# Fitting an antibody to the helical face of CutA

On the divalent-cation tolerance protein CutA from Hyphomonadaceae, two helices and an adjoining loop form a surface of hydrophobic side chains bordered by mostly acidic ones. An antibody Fv is modelled over this patch. All structures and effects on binding described here come from calculation, not experiment.

Target sequence: MTELLLIRVNCPTQELAYRLAEATVDGRLAACANIEGPIRTIYRWEGKLARDEEYVLWLKATEELWPDLETLIIALHPADTPAILAFPIANAPEKFAKWVKGEVSVS

Starting antibody: VH: EVQLVQSGAEVKKPGASVKVSCKASGYTFTSYKIHWVRQAPGQGLEWIGGINPGIDHPFYRRKFQGRVTMTADTSTSTVYMELSSLRSEDTAVYYCARANRGLGYAFDYWGQGTLVTVSS VL: DVQVTQSPSSLSASVGDRVTITCRSSQSTTGEYGASTLSWYLHKPGKAPQLLIYEISKRFSGVPDRFSGSGSGTDFTLTISSLQPEDFATYYCQQLYVYTWTFGQGTKVEIK

In silico complex, binder last:
Amino acid sequence: MTELLLIRVNCPTQELAYRLAEATVDGRLAACANIEGPIRTIYRWEGKLARDEEYVLWLKATEELWPDLETLIIALHPADTPAILAFPIANAPEKFAKWVKGEVSVS
Amino acid sequence: EVQLVQSGAEVKKPGASVKVSCKASGYTFTSYKIHWVRQAPGQGLEWIGGINPGIDHPFYRRKFQGRVTMTADTSTSTVYMELSSLRSEDTAVYYCARANRGLGYAFDYWGQGTLVTVSS
Amino acid sequence: DVQVTQSPSSLSASVGDRVTITCRSSQSTTGEYGASTLSWYLHKPGKAPQLLIYEISKRFSGVPDRFSGSGSGTDFTLTISSLQPEDFATYYCQQLYVYTWTFGQGTKVEIK
């Protein structure tokens, strides 16, 4: 266990993905952010099948800072129930893991 | 049309708790975060924290962590702020305000304010 | 924690004067969308605060064009080009940085 997290956030707009990416990286809550999209999203909402275009934000971070990341995303995300998932990183090269931990430490 | 209506003034003794309500109307309650800001006599505005009402998830200024609790009731479109272990310096007017993401998360609508007086 | 400092803390002015209030933050804005945004509020005794300027320089709906905001980095300015009787109030800047909203200490604008 590396104590690293890969966090995935669904964003309804590219603007939100960029805003969260900049806030998390500049705030030293994530080491880096990757934005991909547009993606096609299909889901059930209020009993009906919905289809949308979304953007995905990926963050490389640590377990220690998860509470701050969750709080930031929930505070700024427009959805009443935002899609945020954290995946533990089982393995990473030692130098990469060290870089991630060094970039997110509170200075 | 958008309105935030707060509960009435409170007088409390040191060590007590106070719970202020903020009832929202004129918009979709779960689509906006509600924040709390206070102003002590002769002082400026001070942000206390806010809440995502859709998932009843608060976020607090560090200074207030451990003394403040914010909750939301979607069935009544009401948020609550409870401040415990009151001290005389907690005497202030407490405002709820709606943050608007489209305005850079500025506070576009405010409640009328609730005076909380803490005195022995 | 982010610190936001306004200058001056008070000033006296006459109707028609140009008034400038500055706001300095301990945290810089960065990037196209920034880690933070900066807004300005007007507050009169017995009333709720009112939003004037959001995102540094954008006027909120209904705010007269005599109010303008500018700045970048750590330094921001609110300007009232020709002070009106209804503009005598206390003004606050506010920065959102990460997930903390921080107000300046306020600037009281008084009639001379």
């Amino acid at each position: 266990m590396t104590e690293l997290l890969l966090i995935r956030v669904n964003c309804p707009t590219q603007e939100l993905a960029y805003r969260l990416a900049e806030a998390t990286v500049d705030g030293r809550l994530a080491a880096c952010a990757n934005i991909e999209g547009p993606i096609r999203t299909i889901y059930r909402w209020e009993g009906k099948l919905a289809r949308d275009e979304e953007y995905v934000l990926w963050l490389k971070a640590t377990e220690e800072l998860w509470p701050d990341l969750e709080t930031l995303i929930i505070a700024l995300h427009p959805a009443d129930t935002p899609a945020i998932l954290a995946f533990p990183i089982a393995n990473a090269p030692e130098k990469f893991a060290k870089w991630v931990k060094g970039e997110v430490s509170v200075s | 049309e958008v309105q935030l209506v707060q509960s009435g003034a409170e007088v409390k003794k040191p060590g007590a708790s106070v719970k202020v309500s903020c009832k929202a109307s004129g918009y979709t309650f779960t689509s906006y975060k509600i924040h709390w800001v206070r102003q002590a006599p002769g002082q400026g505005l001070e942000w206390i924290g806010g809440i995502n009402p859709g998932i009843d998830h608060p976020f607090y200024r560090r200074k207030f962590q451990g003394r403040v609790t914010m909750t939301a009731d979607t069935s009544t479109s009401t948020v609550y702020m409870e401040l415990s272990s009151l001290r005389s310096e907690d005497t202030a007017v407490y405002y709820c305000a709606r943050a608007n993401r489209g305005l850079g998360y500025a506070f576009d609508y405010w409640g009328q304010g609730t005076l909380v007086t803490v005195s022995s | 924690d982010v610190q936001v400092t306004q200058s001056p803390s008070s000033l006296s002015a006459s109707v028609g004067d140009r008034v400038t209030i500055t706001c300095r933050s301990s945290q810089s804005t960065t990037g196209e969308y920034g880690a933070s945004t900066l807004s300005w509020y007007l507050h009169k005794p017995g009333k709720a605060p009112q939003l004037l300027i959001y995102e540094i320089s954008k006027r909120f709906s209904g705010v007269p064009d005599r109010f303008s905001g500018s700045g970048s980095g750590t330094d921001f300015t609110l300007t009232i080009s020709s002070l009106q009787p209804e503009d005598f109030a206390t003004y606050y800047c506010q920065q959102l940085y990460v997930y903390t909203w921080t107000f300046g200490q306020g600037t009281k604008v008084e009639i001379k």

Each step makes substitutions in the baseline, the best design so far, and is compared with it. Antibody residues are marked heavy or light, and unmarked residues belong to CutA. Numbering is sequential along each chain.

## Heavy CDR2 and the light-chain loops

Step 1. What does heavy p.Ile55Leu + light p.Gly34Ile do? Heavy Ile55 rests against Ile74 and Thr81, while the backbone of light Gly34 hydrogen-bonds to Glu22.

Result: Predicted binding is greatly improved, and this becomes the baseline. The leucine also reaches Asp80, the new isoleucine lies against Glu22 and Asp26, and light Tyr97 gains a hydrogen bond to Asp26 as light Thr30 loses one. Closer packing may explain the gain, though neither substitution can be credited alone.

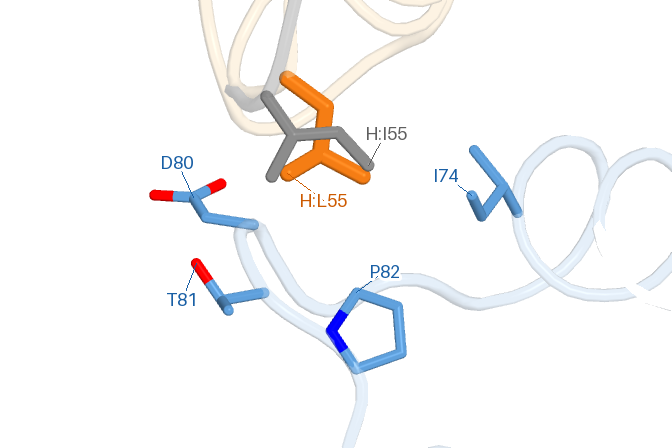
Heavy p.Ile55Leu, with the old side chain gray, the new one orange, and target Ile74, Asp80, Thr81 and Pro82 blue. These views use one predicted model apiece and draw its polar contacts as dashes; the text follows the consensus of the predictions, so the two can differ.

Step 2. How does light p.Tyr33Asp + light p.Thr37Glu fare? The tyrosine spreads across Glu15, Tyr18, Arg19 and Glu22, and the threonine grazes Arg19.

Result: The variant is predicted to bind more weakly and is set aside. Light Glu37 forms a salt bridge with Arg19, but light Asp33 covers less surface and sits near Glu15 and Glu22. Repulsion and lost packing probably outweigh the new bridge.

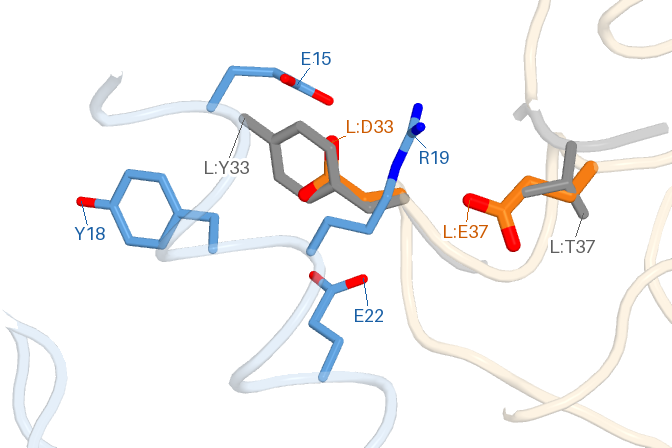
Light p.Tyr33Asp + light p.Thr37Glu beside Glu15, Tyr18, Arg19 and Glu22.

Step 3. What about light p.Tyr97Arg + light p.Val98Glu? The tyrosine hydrogen-bonds to the backbone and side chain of Asp26, and the valine touches Leu72.

Result: The calculation strongly disfavors the pair, so the baseline stays. Light Arg97 makes a salt bridge with Asp26, but light Glu98 leaves Leu72 for Gly27 and approaches that same aspartate. Trading a hydrophobic contact for neighboring negative charges is a plausible cost.

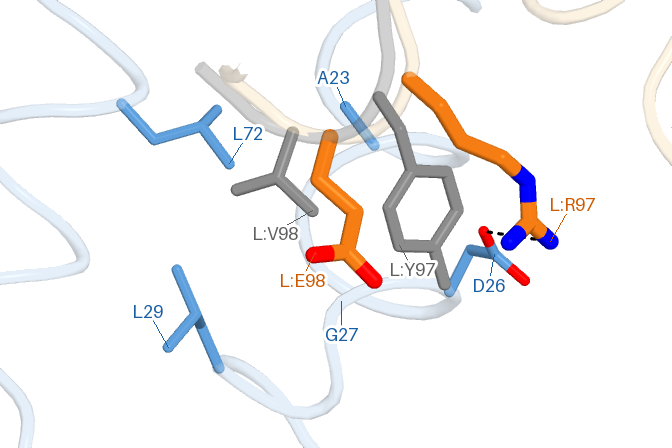
Light p.Tyr97Arg + light p.Val98Glu among Ala23, Asp26, Gly27, Leu29 and Leu72.

Step 4. What follows from heavy p.Asn52Ile + light p.Tyr97Val? The asparagine touches Ile74 and hydrogen-bonds to its backbone, while the tyrosine bonds to Asp26.

Result: Predicted binding is greatly reduced, and neither is kept. Heavy Ile52 still touches Ile74, but its side chain cannot hydrogen-bond, and light Val97 has no lasting contact. Lost polar contacts at either site could be responsible.

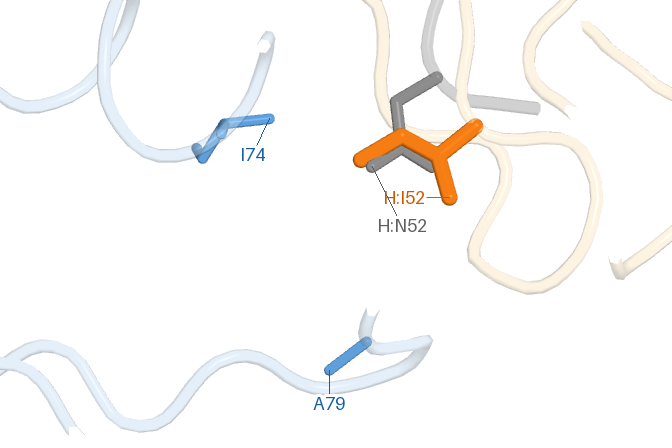
Heavy p.Asn52Ile next to Ile74 and Ala79.

Step 5. How does heavy p.Asn52His + light p.Ile34Gly compare? The asparagine bonds to the Ile74 backbone, and the isoleucine, returning here to its starting glycine, contacts Glu22 and Asp26.

Result: The pair is expected to enhance affinity and becomes the baseline. Heavy His52 lies against Ile74 and Asp80 and hydrogen-bonds to the backbone of Ala79 and Asp80, while light Gly34 only skims the target. Histidine's longer polar reach into the loop may be the reason, although its effect is not isolated.

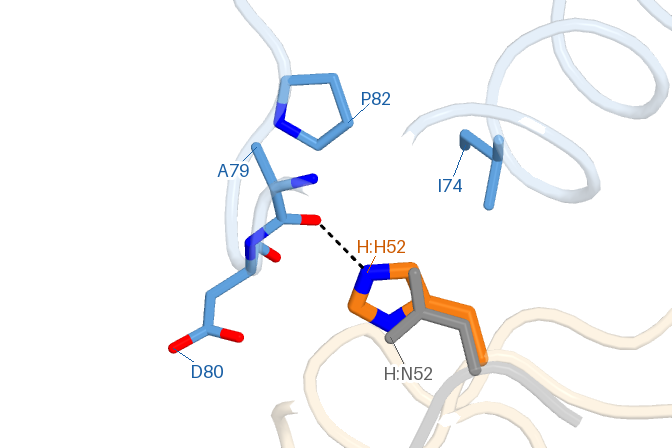
Heavy p.Asn52His with Ile74, Ala79, Asp80 and Pro82.

## The helix end, from Ile74 to Pro78

Step 6. What happens with heavy p.Lys33Tyr + light p.Tyr33Ser? The lysine touches Ala75 and hydrogen-bonds to the backbone of Ile74 and His77. Light Tyr33 now leans on Tyr18.

Result: Predicted binding falls sharply, and the baseline stands. The antibody cannot be placed reliably, so its new contacts are unknown. Lysine suits the exposed carbonyl oxygens at a helix end, and losing that match may matter.

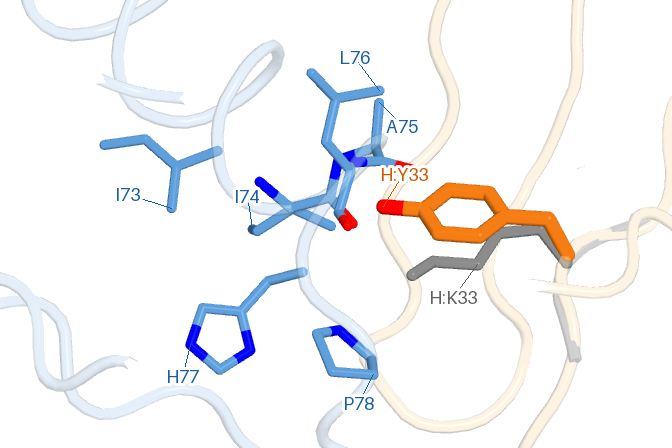
Heavy p.Lys33Tyr laid onto the baseline pose, near Ile74, Ala75 and His77.

Step 7. What is the effect of heavy p.Pro58Asn + heavy p.Arg101Gln? The proline brushes Thr71. The arginine forms a salt bridge with Glu15, hydrogen-bonds to Thr13, and touches Leu16 and Pro78.

Result: Predicted binding is reduced, and the pair is dropped. Heavy Gln101 retains only Pro78, and heavy Asn58 remains marginal. The cost could come from giving up the arginine's contacts without adequate replacement, or from loosening a loop that proline stiffens.

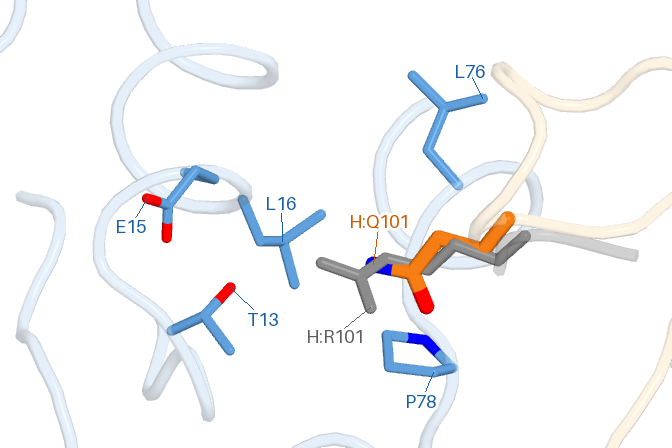
Heavy p.Arg101Gln facing Thr13, Glu15, Leu16 and Pro78.

Step 8. Where does heavy p.Lys33Tyr + light p.Val98Thr lead? The lysine holds the backbone of Ile74 and His77, and the valine now sits against Asp26 and Gly27.

Result: This variant is predicted to bind far more weakly and is not kept. No dependable model of the complex emerges. Heavy p.Lys33Tyr is shared with step 6, which makes it the likelier cause, though it is never tested alone.

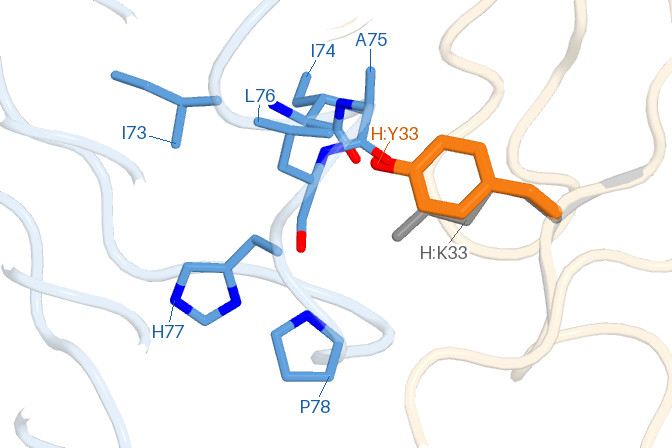
Heavy p.Lys33Tyr superimposed on the baseline pose, beside target residues Ile73 through Pro78.

Step 9. What comes of heavy p.Tyr105Arg + light p.Tyr97Ala? Heavy Tyr105 lies against Arg19 and Leu76 and hydrogen-bonds to the Leu76 backbone. Light Tyr97 now only grazes Asp26.

Result: The pair is expected to reduce affinity greatly, leaving the baseline in place. The binding geometry is uncertain, but an arginine here would remove aromatic packing and could be repelled by Arg19.

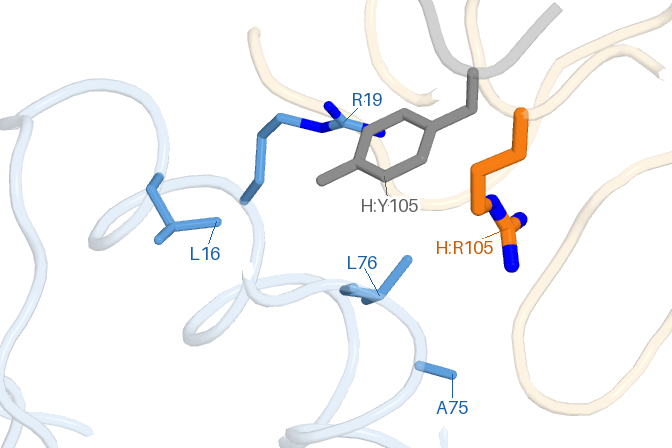
Heavy p.Tyr105Arg with Leu16, Arg19, Ala75 and Leu76.

## Along the helix around Thr71

Step 10. How does the interface respond to light p.Ala35Glu + light p.Tyr99Lys? The alanine's backbone hydrogen-bonds to Arg19, and the tyrosine covers Thr71 and Leu72.

Result: The calculation disfavors this variant, and it is dropped. Light Lys99 keeps Leu72 and gains a salt bridge with Asp68 but leaves Thr71, while light Glu35 finds no stable partner. The charge pair probably fails to repay the lost packing and backbone bond.

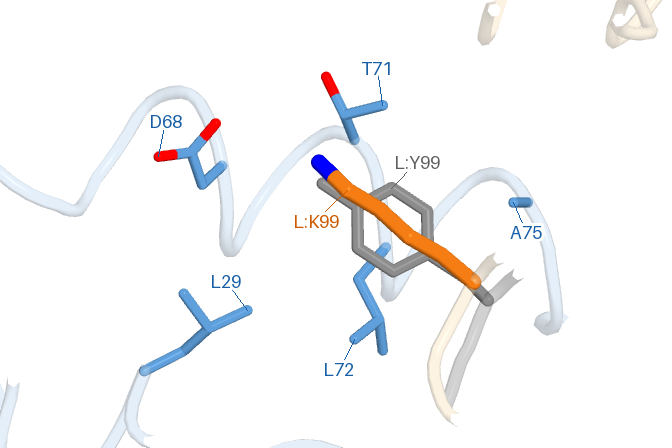
Light p.Tyr99Lys near Asp68, Thr71 and Leu72.

Step 11. What does heavy p.His57Tyr + light p.Thr29Val bring? The histidine touches Glu70 and Ile74 and hydrogen-bonds to Thr71. Light Thr29 has no consistent contact.

Result: Weaker binding is predicted, so the baseline holds. Heavy Tyr57 preserves the histidine's contacts and adds packing against Thr71, and light Val29 stays off the target. With both gains and losses elsewhere, the contacts do not explain the decline.

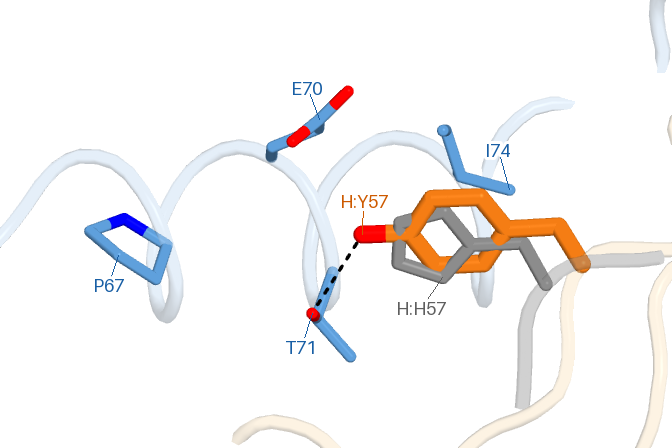
Heavy p.His57Tyr alongside Pro67, Glu70, Thr71 and Ile74.

Step 12. And heavy p.His57Lys + light p.Gly34Ser? The histidine engages Glu70, Thr71 and Ile74, while the glycine skims Glu15 and Arg19.

Result: Predicted binding is reduced, and neither is carried forward. Heavy Lys57 keeps only Ile74, light Ser34 hardly reaches Glu22, and heavy His52 loses its bond to the Asp80 backbone. Taken with step 11, this suggests that histidine's compact ring fits better than a longer side chain.

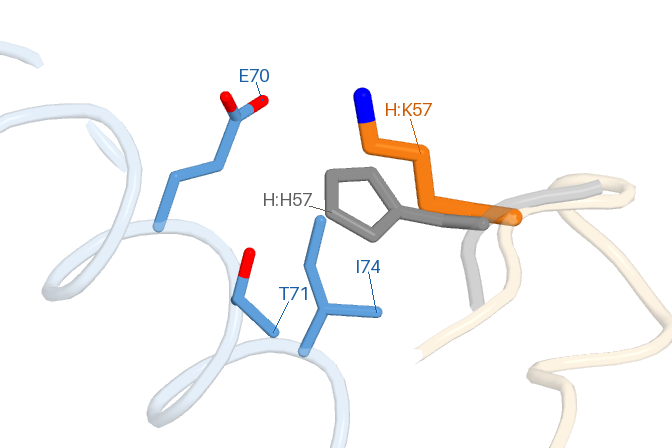
Heavy p.His57Lys beside Glu70, Thr71 and Ile74.

## The CDR3 loops around Leu76 and Pro78

Step 13. What happens with heavy p.Arg101Tyr + heavy p.Gly102Tyr? The arginine pairs with Glu15 and contacts Thr13, Leu16 and Pro78. The glycine makes no lasting contact.

Result: The variant is predicted to bind more tightly and becomes the baseline. Heavy Tyr101 touches only Pro78, heavy Tyr102 has no steady partner, and light Tyr99 gains Leu76. The Glu15 salt bridge is evidently dispensable in this setting. The contacts explain little of the gain, though the rings might help shape the loop.

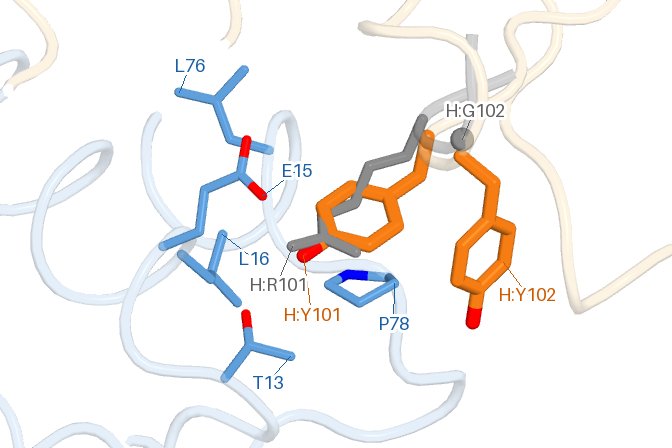
Heavy p.Arg101Tyr + heavy p.Gly102Tyr with Thr13, Glu15, Leu16, Leu76 and Pro78.

Step 14. How does light p.Val98Ile + light p.Tyr99Ile fare? The valine touches Ala23, Asp26 and Gly27, and the tyrosine rests on Leu72 and Leu76.

Result: Predicted binding is essentially unchanged, and the baseline is retained. Light Ile98 keeps Ala23, while light Ile99 meets Thr71, Leu72 and Ala75. One hydrophobic arrangement seems to stand in for another.

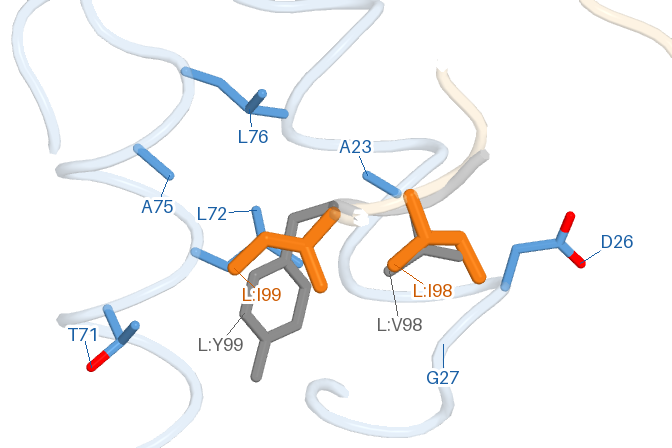
Light p.Val98Ile + light p.Tyr99Ile among Ala23, Asp26, Gly27, Thr71, Leu72, Ala75 and Leu76.

Step 15. What about heavy p.Phe59Lys + heavy p.Tyr105Gly? The phenylalanine covers Ala75, and the tyrosine spans Arg19 and Leu76.

Result: The calculation strongly disfavors the pair, which is discarded. It yields no trustworthy placement on CutA. Stripping both rings from the hydrophobic patch is a likely cause, consistent with step 9, but their separate shares are unknown.

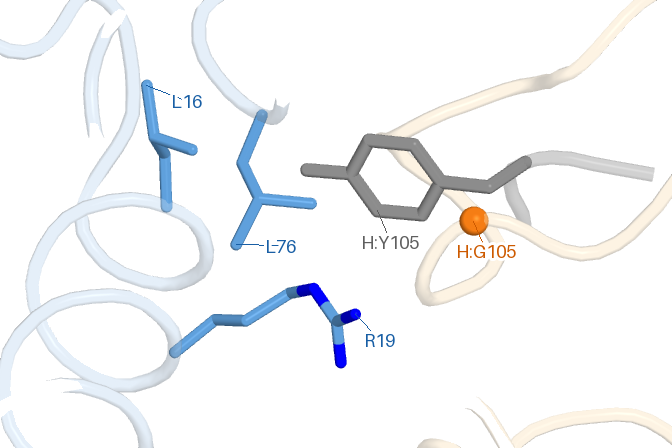
Heavy p.Tyr105Gly near Leu16, Arg19 and Leu76.

## The CDR1 loops

Step 16. What is the effect of heavy p.Ser31Asn + light p.Thr37Ser? Heavy Ser31 brushes Pro78 and Asp80, and light Thr37 just reaches Arg19.

Result: Expected affinity is about the same, so the baseline stays. Light Ser37 hydrogen-bonds to Arg19, and heavy Asn31 only grazes Pro78. A bond at the rim may add little because water competes for the same groups.

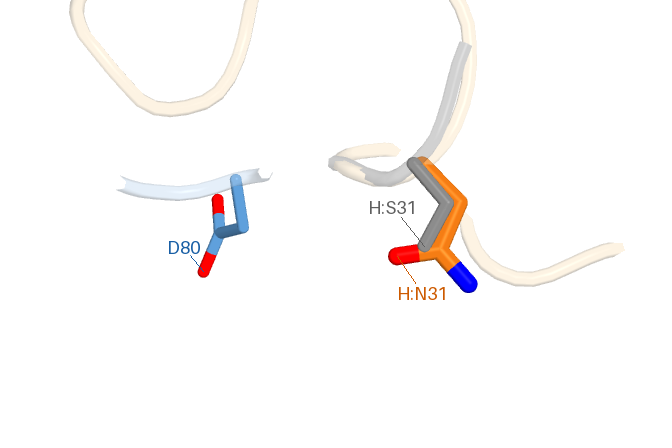
Heavy p.Ser31Asn next to Asp80.

Step 17. What follows from heavy p.Lys33Glu + light p.Thr30Ile? The lysine touches Ala75 and bonds to the backbone of Ile74 and His77, while the threonine lightly meets Glu22 and Asp26.

Result: Predicted binding is greatly reduced, and the pair is not kept. The complex cannot be modelled with confidence. Glutamate cannot donate lysine's hydrogen bonds and would face carbonyl oxygens with a negative charge, which again points to heavy Lys33.

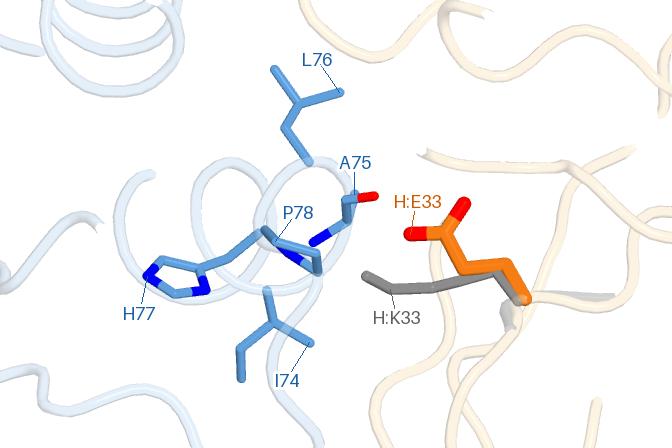
Heavy p.Lys33Glu laid onto the baseline pose, beside target residues Ile74 through Pro78.

## What this surface wants from a binder

The best design is the baseline from step 13, which has a confidently modelled interface and is predicted to bind far more tightly than the start. It carries heavy p.Asn52His + heavy p.Ile55Leu + heavy p.Arg101Tyr + heavy p.Gly102Tyr, with the light chain back at its starting sequence.

Final antibody: VH: EVQLVQSGAEVKKPGASVKVSCKASGYTFTSYKIHWVRQAPGQGLEWIGGIHPGLDHPFYRRKFQGRVTMTADTSTSTVYMELSSLRSEDTAVYYCARANYYLGYAFDYWGQGTLVTVSS VL: DVQVTQSPSSLSASVGDRVTITCRSSQSTTGEYGASTLSWYLHKPGKAPQLLIYEISKRFSGVPDRFSGSGSGTDFTLTISSLQPEDFATYYCQQLYVYTWTFGQGTKVEIK

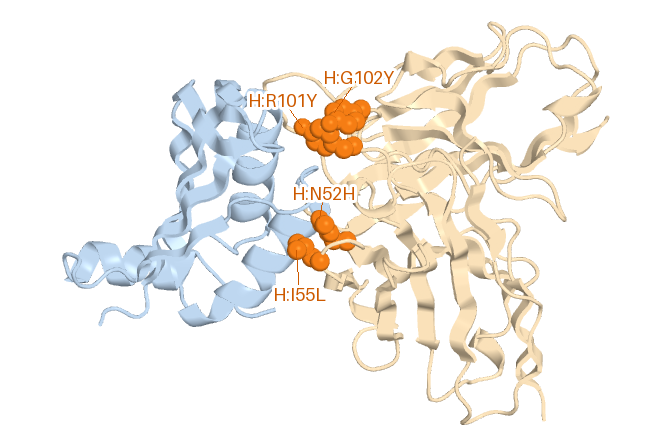
The whole final complex, with CutA pale blue, the antibody pale orange, and side chains that differ from the start as orange spheres.

Because substitutions come in pairs, the lessons for single positions are inferences. The predictions favor hydrogen bonds to the target's backbone where helix turns into loop: lysine at heavy 33 for Ile74 and His77, and histidine at heavy 52 for Ala79 and Asp80. Beside them, they favor leucine at heavy 55 against Ile74 and histidine at heavy 57 against Thr71.

They also favor hydrophobic cover over Leu72, Ala75, Leu76 and Pro78, supplied by heavy Phe59, heavy Tyr101, heavy Tyr105, light Leu96, light Tyr99 and light Trp101. Light 98 and 99 together tolerate isoleucine, while light 33 appears to prefer its aromatic ring by Tyr18.

The calculation disfavors variants that replace heavy Lys33 or heavy Tyr105, or that put acidic side chains near Glu15, Glu22 and Asp26. Every variant that gains a salt bridge also gives up a tyrosine and is predicted to bind more weakly, so on this surface the predictions favor keeping packing and backbone hydrogen bonds ahead of adding charge pairs.